Nanobody substitutions at the surface of RusA

The target was the crossover junction endodeoxyribonuclease RusA from Gammaproteobacteria.

Target sequence: MYRLVLPFPPSNNTYYRHVDNKVVLSKKGRLYKADVAKVLESYGYARLMIDKPVICRLELYRPDKKKKWDSDNYFKGVYDSLSHAGFWVDDHLVVESQARKMEPDGLGRVVVNVDYDMGNTF

Starting nanobody, numbered sequentially along the chain: QVQLVESGGGLVQAGGSLRLSCAASGSTSNIELMGWYRQAPGKQRELVAVIISRVYGLYADSVEGRSTISSDNAKNTVYLQLSSLKPEDTAVYYCNALVAKSVRSTEEYDYWGQGTQVTVSS

Predicted structure:
């Protein structure tokens, strides 16, 4: 099992940009991806390359006091960034995703908890 | 079970610079966030800067652009470099560490140093 503290992610709508009929990585998305890679190097999890099914839980601490927001809009930025940093082989390995709104405390961040899936092993 | 000791405070002229240090001892392996808060007389304690995973700094608006937070993992020490100091930066500066209770915990232990005085004269 793994526990990571990352910078608060851009939303899916901010991580990507829509240009006509294309979906491309935004400037904020590129910056976030790079920041996550640096953080994973400090944890020693860069190129860990998990290759087994996992359950991923996000604890979202907003940097602001915004009250109306959708907790499920933050998975793609986090998962894409973790894949790029070499944490897991591919985020299709995530068989269960949970996001929880946490009480803001002024420290915008996401806590990522990753456990191996024990579901159908017996 | 974490002790935090601040140093580097003192009297400085407006426009000057100061480097604060916070040395951590005890059970330091589970520290997720370290940072600095400050409290001026008659005011509430406020965030100054925090470092995620010893590499990614987050800054309050009041010090962004004139502060740098960094860490030296070998010494278990976090530094706050302040430049372009203003009289309104006068405060007691406290080191803080957030330590996860467990891998799955939504709660953290909150450790504080005794503080170091920074006084900025005009």
């Amino acid at each position: 099992m793994y526990r990571l503290v990352l910078p608060f992610p851009p939303s899916n709508n901010t991580y990507y940009r829509h240009v006509d009929n294309k979906v491309v990585l935004s400037k904020k998305g590129r910056l976030y991806k790079a920041d996550v890679a640096k953080v994973l190097e400090s944890y020693g999890y860069a190129r860990l390359m998990i290759d087994k099914p996992v359950i991923c839980r996000l604890e979202l601490y907003r940097p602001d006091k915004k009250k109306k927001w959708d907790s499920d809009n933050y998975f793609k930025g986090v998962y894409d960034s973790l894949s790029h940093a070499g944490f897991w082989v591919d985020d299709h390995l995530v068989v269960e995703s949970q996001a929880r709104k946490m009480e803001p405390d002024g420290l915008g961040r996401v806590v990522v908890n990753v456990d191996y899936d024990m579901g159908n092993t017996f | 079970q974490v002790q935090l000791v601040e140093s580097g405070g003192g009297l400085v002229q407006a426009g000057g610079s100061l480097r604060l240090s916070c040395a951590a001892s005890g059970s330091t392996s589970n520290i997720e966030l370290m940072g600095w808060y400050r409290q001026a007389p008659g005011k509430q304690r406020e965030l100054v800067a925090v470092i995620i995973s010893r590499v990614y700094g987050l800054y309050a608006d009041s010090v962004e652009g004139r502060s740098t937070i960094s860490s030296d993992n070998a010494k278990n020490t976090v530094y706050l470099q302040l430049s372009s100091l203003k009289p309104e930066d006068t405060a007691v500066y406290y080191c803080n560490a957030l330590v996860a209770k467990s891998v799955r915990s939504t709660e953290e232990y909150d450790y504080w140093g005794q503080g170091t005085q920074v006084t900025v004269s005009s």

All structures here were computed models, and the binding outcomes drawn from them were predictions, not measurements.

In round 1, T106S in CDR3 gave a better predicted binder and became the working design. The starting nanobody could not be placed reliably on the target, but this variant could, with S106 grazing the target's R3, E59 and Y61. Such light contact did not explain why removing a methyl group helped.

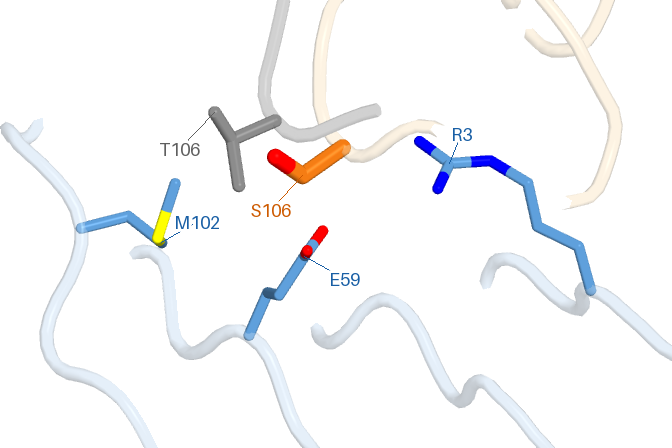
T106S beside target R3, E59 and M102, with the old side chain gray, the new one orange and target residues blue. The close-ups each come from a single predicted structure, whose polar contacts are dashed; the text follows the consensus of the predictions, so the two can differ.

Round 2 combined L33Y+Y56E+S105D and produced a far poorer predicted binder, with no reliable placement. Binder L33 had rested on target R109, Y56 on P7 and D35, and the S105 backbone had hydrogen-bonded to R3. A glutamate near the acidic D35 may have been repelled, though no substitution could be blamed individually.

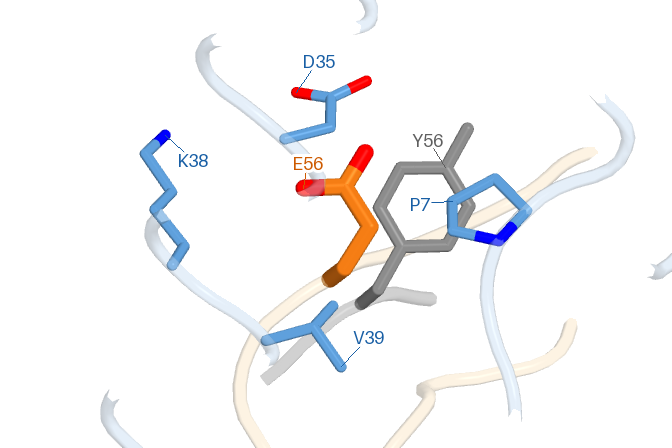
Y56E with target P7, D35, K38 and V39.

S53F+A100G+E108D, in round 3, was a poorer predicted binder, and its position was likewise uncertain. In CDR2, S53 had hydrogen-bonded to target S42 and Y43, while in CDR3, A100 had brushed R3 and E108 had formed salt bridges with R3 and R109. Losing the serine hydroxyl or shortening the acid could each have disturbed these polar contacts.

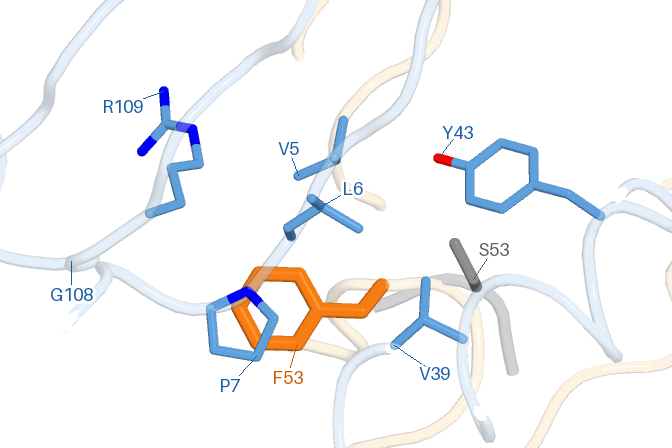
S53F among target residues including V5, V39 and Y43.

Round 4 tested Y56I, a better predicted binder that was carried forward. The CDR2 isoleucine kept the tyrosine's contacts with target P7 and D35 and added K38. A compact aliphatic side chain probably fitted better between the proline and the helix, where lysine's hydrocarbon stem offers a surface for packing.

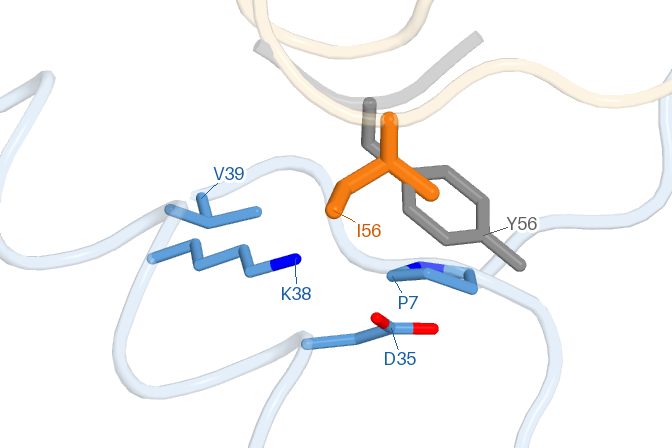
Y56I with target P7, D35, K38 and V39.

A poorer predicted binder came from A100G+V103I+R104A in round 5. G100 only skimmed target R3, where alanine had packed. V103 and R104 had both leaned on target M1, but I103 moved to Y61 and A104 made no lasting contact. The binder also lost its S105 backbone hydrogen bond to R3 and its E108 salt bridge with R109, suggesting that CDR3 had shifted.

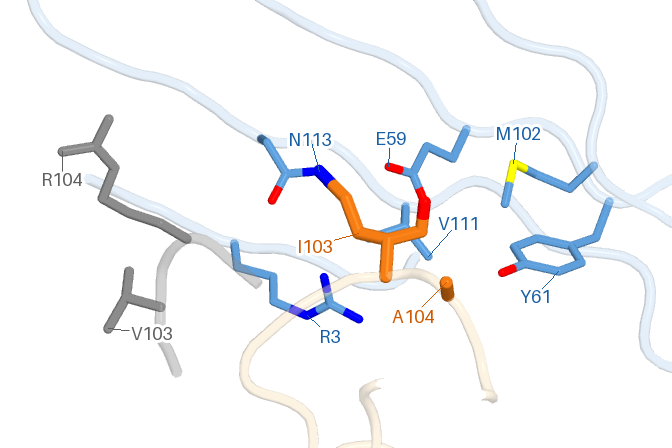
V103I+R104A near target R3, E59 and Y61, with the old binder laid onto the new pose.

With S102R in round 6, the design was about as good a predicted binder as before, and serine was retained. This CDR3 residue had only brushed target R3, and arginine found no stable partner, so the position seemed to contribute little.

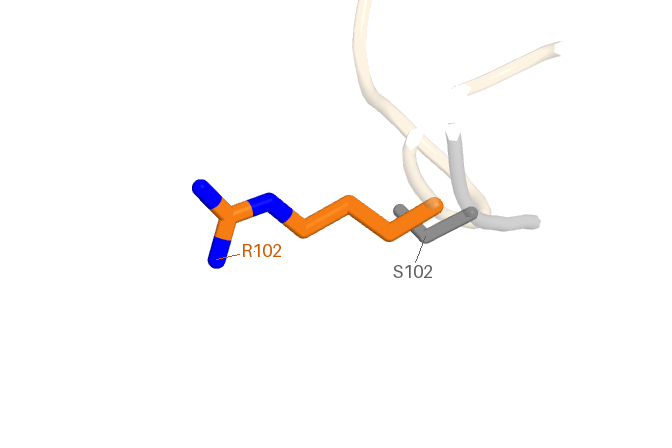
S102R, with no target residue close enough to be drawn.

Round 7, E32W+S53I+S102Q, yielded a far poorer predicted binder that could not be docked convincingly. In CDR1, E32 had packed against target R3 and V5 and paired with the charge of R3. Binder S53 had nestled against V39 and Y43, hydrogen-bonding to S42, Y43 and the V5 backbone. Losing the acid or the hydroxyl seemed a likelier cause than altering the peripheral S102.

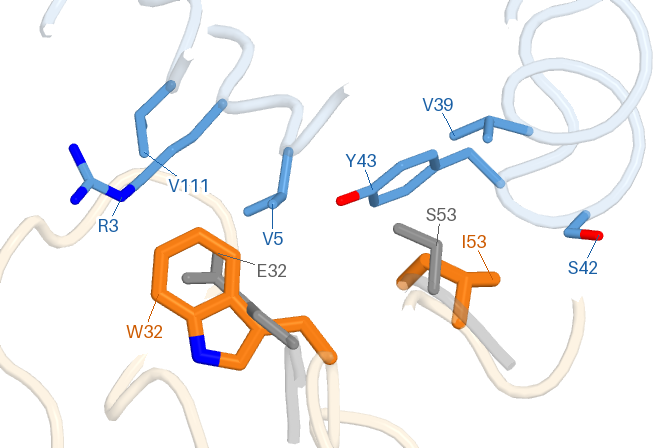
S53I+E32W with target R3, V5, V39, S42 and Y43.

V55L alone made a far poorer predicted binder in round 8, again without a dependable pose. The CDR2 valine had sat against K38 and V39 on the target helix. Leucine is also hydrophobic but longer and differently branched, so this spot probably demanded a particular shape.

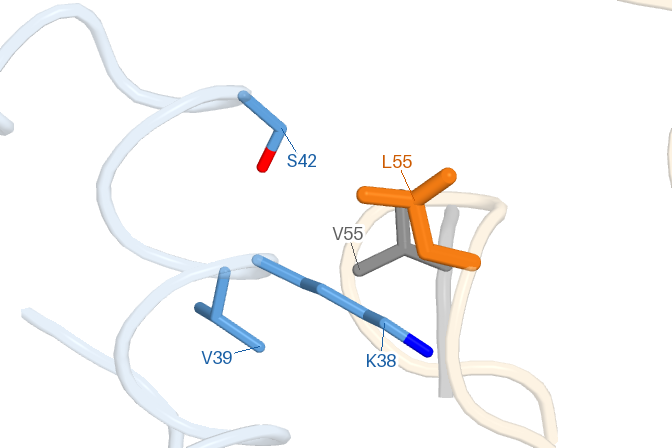
V55L with target K38, V39 and S42.

In round 9, L33V+S53F+L98Y was also a far poorer predicted binder with no settled position. Binder L33 had contacted target V5 and R109, and L98 in CDR3 had contacted L107. Every variant replacing S53 had now lost its pose, consistent with a need for its hydrogen bonds, though each carried other substitutions too.

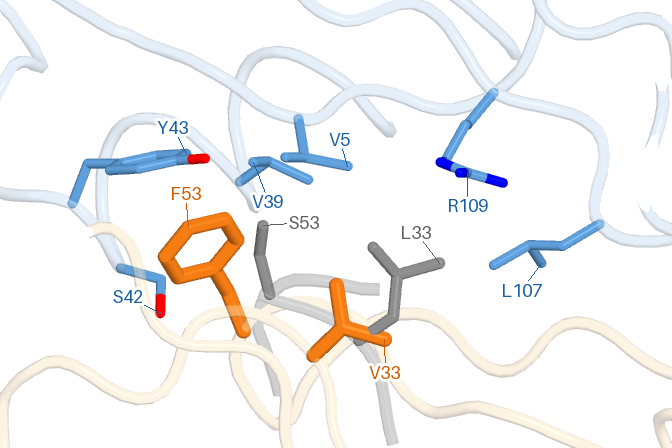
S53F+L33V with target V5, Y43, L107 and R109.

Round 10 shortened a side chain with I56V, giving a poorer predicted binder. Valine lay against target D35, K38 and V39 but no longer reached P7. Binder E32 also stopped packing on R3, and S53 lost its hydrogen bonds to Y43 and the V5 backbone. The extra carbon of isoleucine apparently helped seat the neighboring residues.

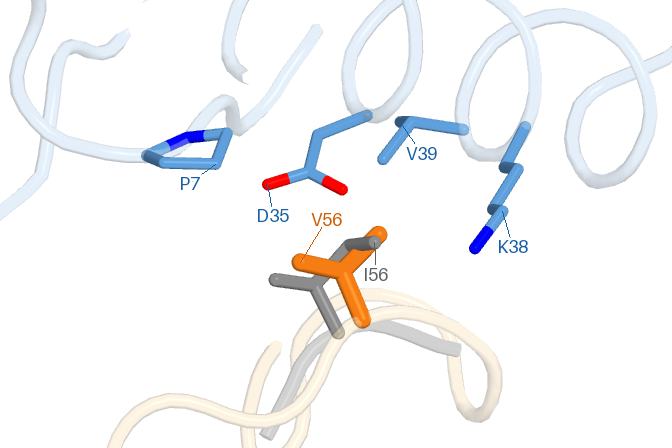
I56V with target P7, D35, K38 and V39.

The V55T variant of round 11 was a poorer predicted binder. Threonine only grazed target K38, V39 and S42, while binder S53 lost its bond to the V5 backbone and I56 left P7. Since threonine is nearly valine's shape, this result and V55L together suggested that the site needed both small size and nonpolar character.

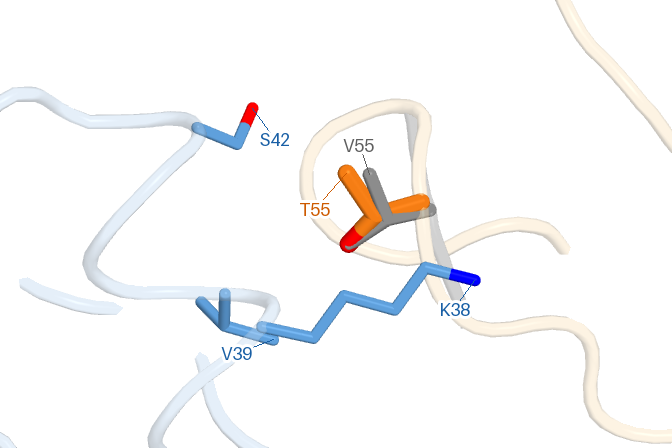
V55T with target K38, V39 and S42.

Round 12 introduced L98K, which was a far better predicted binder and became the working design. Lysine packed against target L107 as leucine had. Meanwhile, binder E108 lost its salt bridge with R3 and approached the similarly charged target D105. These contacts did not account for the gain, although a positive charge near those acids may have helped.

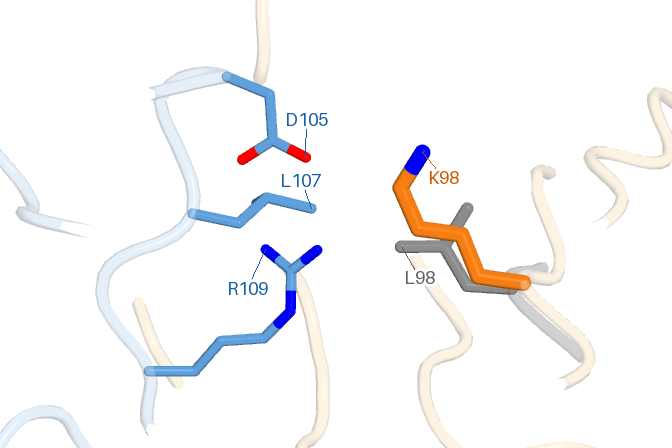
L98K with target D105, L107 and R109.

L33I+A100P+V103I made a better predicted binder in round 13, and all three were kept. I33 added target L107 to the existing R109 contact, P100 stayed on R3, and I103 lay on R3 where valine had touched M1. Binder S106 gained a hydrogen bond to E59, while I52 lost contact with L6. Proline may have stiffened CDR3, but the credit could not be divided.

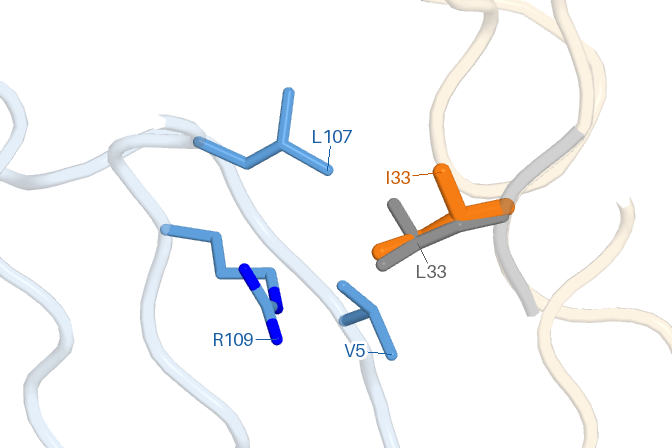
L33I with target V5, L107 and R109.

Round 14 brought V50I+I103N+R104Y and a far poorer predicted binder. I50 remained on target L107, and N103 traded packing on R3 for a backbone hydrogen bond to it and contact with M1. Y104 still touched M1 but could not replace arginine's salt bridge with D115. Although binder I52 regained L6, I33 left L107, and the S105 and S106 hydrogen bonds to R3 and E59 disappeared. These polar losses plausibly contributed.

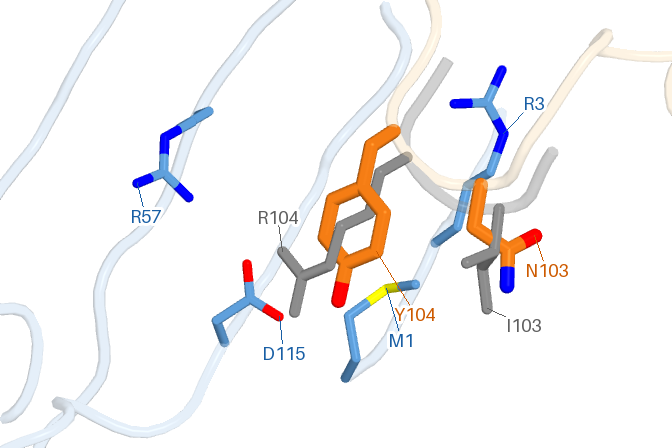
R104Y+I103N with target M1, R3, R57 and D115.

For I52Y in round 15, the result was a far poorer predicted binder. Where the CDR2 isoleucine had touched target V5, tyrosine also reached L6, P7 and R109 and hydrogen-bonded to the G108 backbone. Binder I56, however, lost P7. The ring may have crowded its neighbor, so broader contact did not mean a better fit.

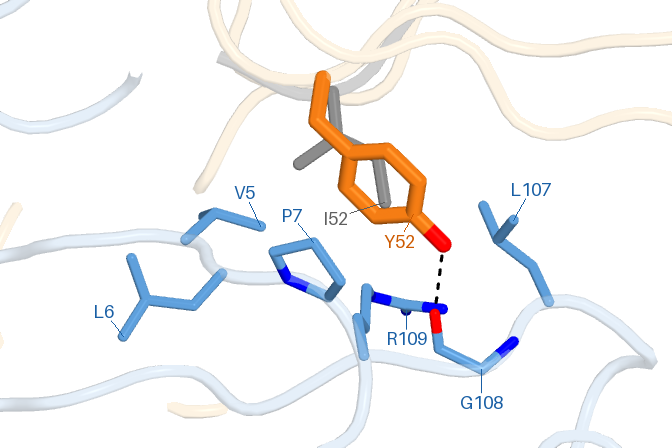
I52Y with target V5, L6, P7, G108 and R109.

Round 16 tried I33Y, a far poorer predicted binder. The CDR1 tyrosine kept target L107 but lost R109, and binder S106 no longer bonded to E59. The ring was probably too bulky here, which would also fit the outcome of the earlier combination containing L33Y.

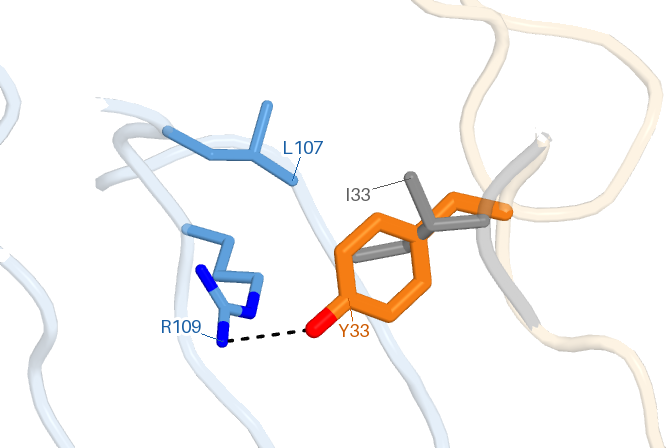
I33Y with target L107 and R109.

In round 17, V50A+I52L+L58K, all in CDR2, gave a better predicted binder and was adopted. A50 kept valine's contact with target L107, L52 moved from V5 to L107, and K58 packed there too, whereas L58 had merely brushed G108. Together they may have enclosed that leucine more snugly, though none was tested alone.

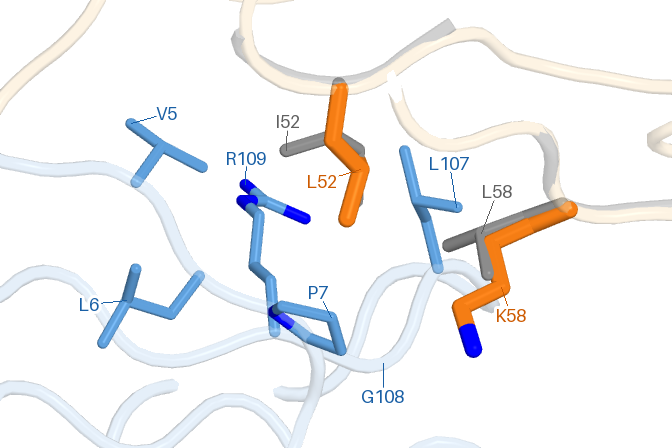
I52L+L58K with target V5, L107, G108 and R109.

That variant was the best of the run, a far better predicted binder than the starting nanobody, with a confidently modeled interface.

Final sequence: QVQLVESGGGLVQAGGSLRLSCAASGSTSNIEIMGWYRQAPGKQRELVAAILSRVIGKYADSVEGRSTISSDNAKNTVYLQLSSLKPEDTAVYYCNAKVPKSIRSSEEYDYWGQGTQVTVSS

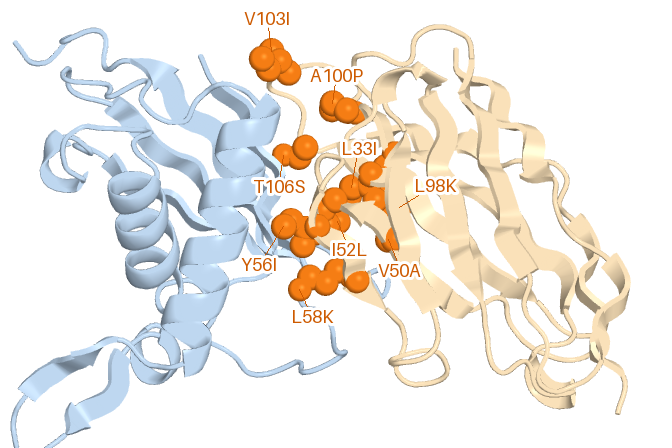
The final complex, with the target pale blue, the binder pale orange and side chains differing from the start as orange spheres.

Along the target helix, the predictions favored closely fitting side chains: valine at binder position 55, isoleucine at 56 reaching P7, and a hydrogen-bonding serine at 53 beside V5, S42 and Y43. Around target L107, they favored the aliphatic I33, A50 and L52, together with K58. Binder K98 formed a salt bridge with target D105 in the final model, despite lying near the positive R109.

On the target's strands, the preferred designs matched charges, pairing binder E32 with R3, R104 with D115 and E108 with R109. Binder P100 and I103 packed against R3, the S105 backbone hydrogen-bonded to it, and the small, polar S106 bonded to E59. Several of these preferences rested only on combined substitutions. The clearest things to avoid, according to the predictions, were tyrosine at binder positions 33 and 52, a longer or polar side chain at 55, and a shorter one at 56.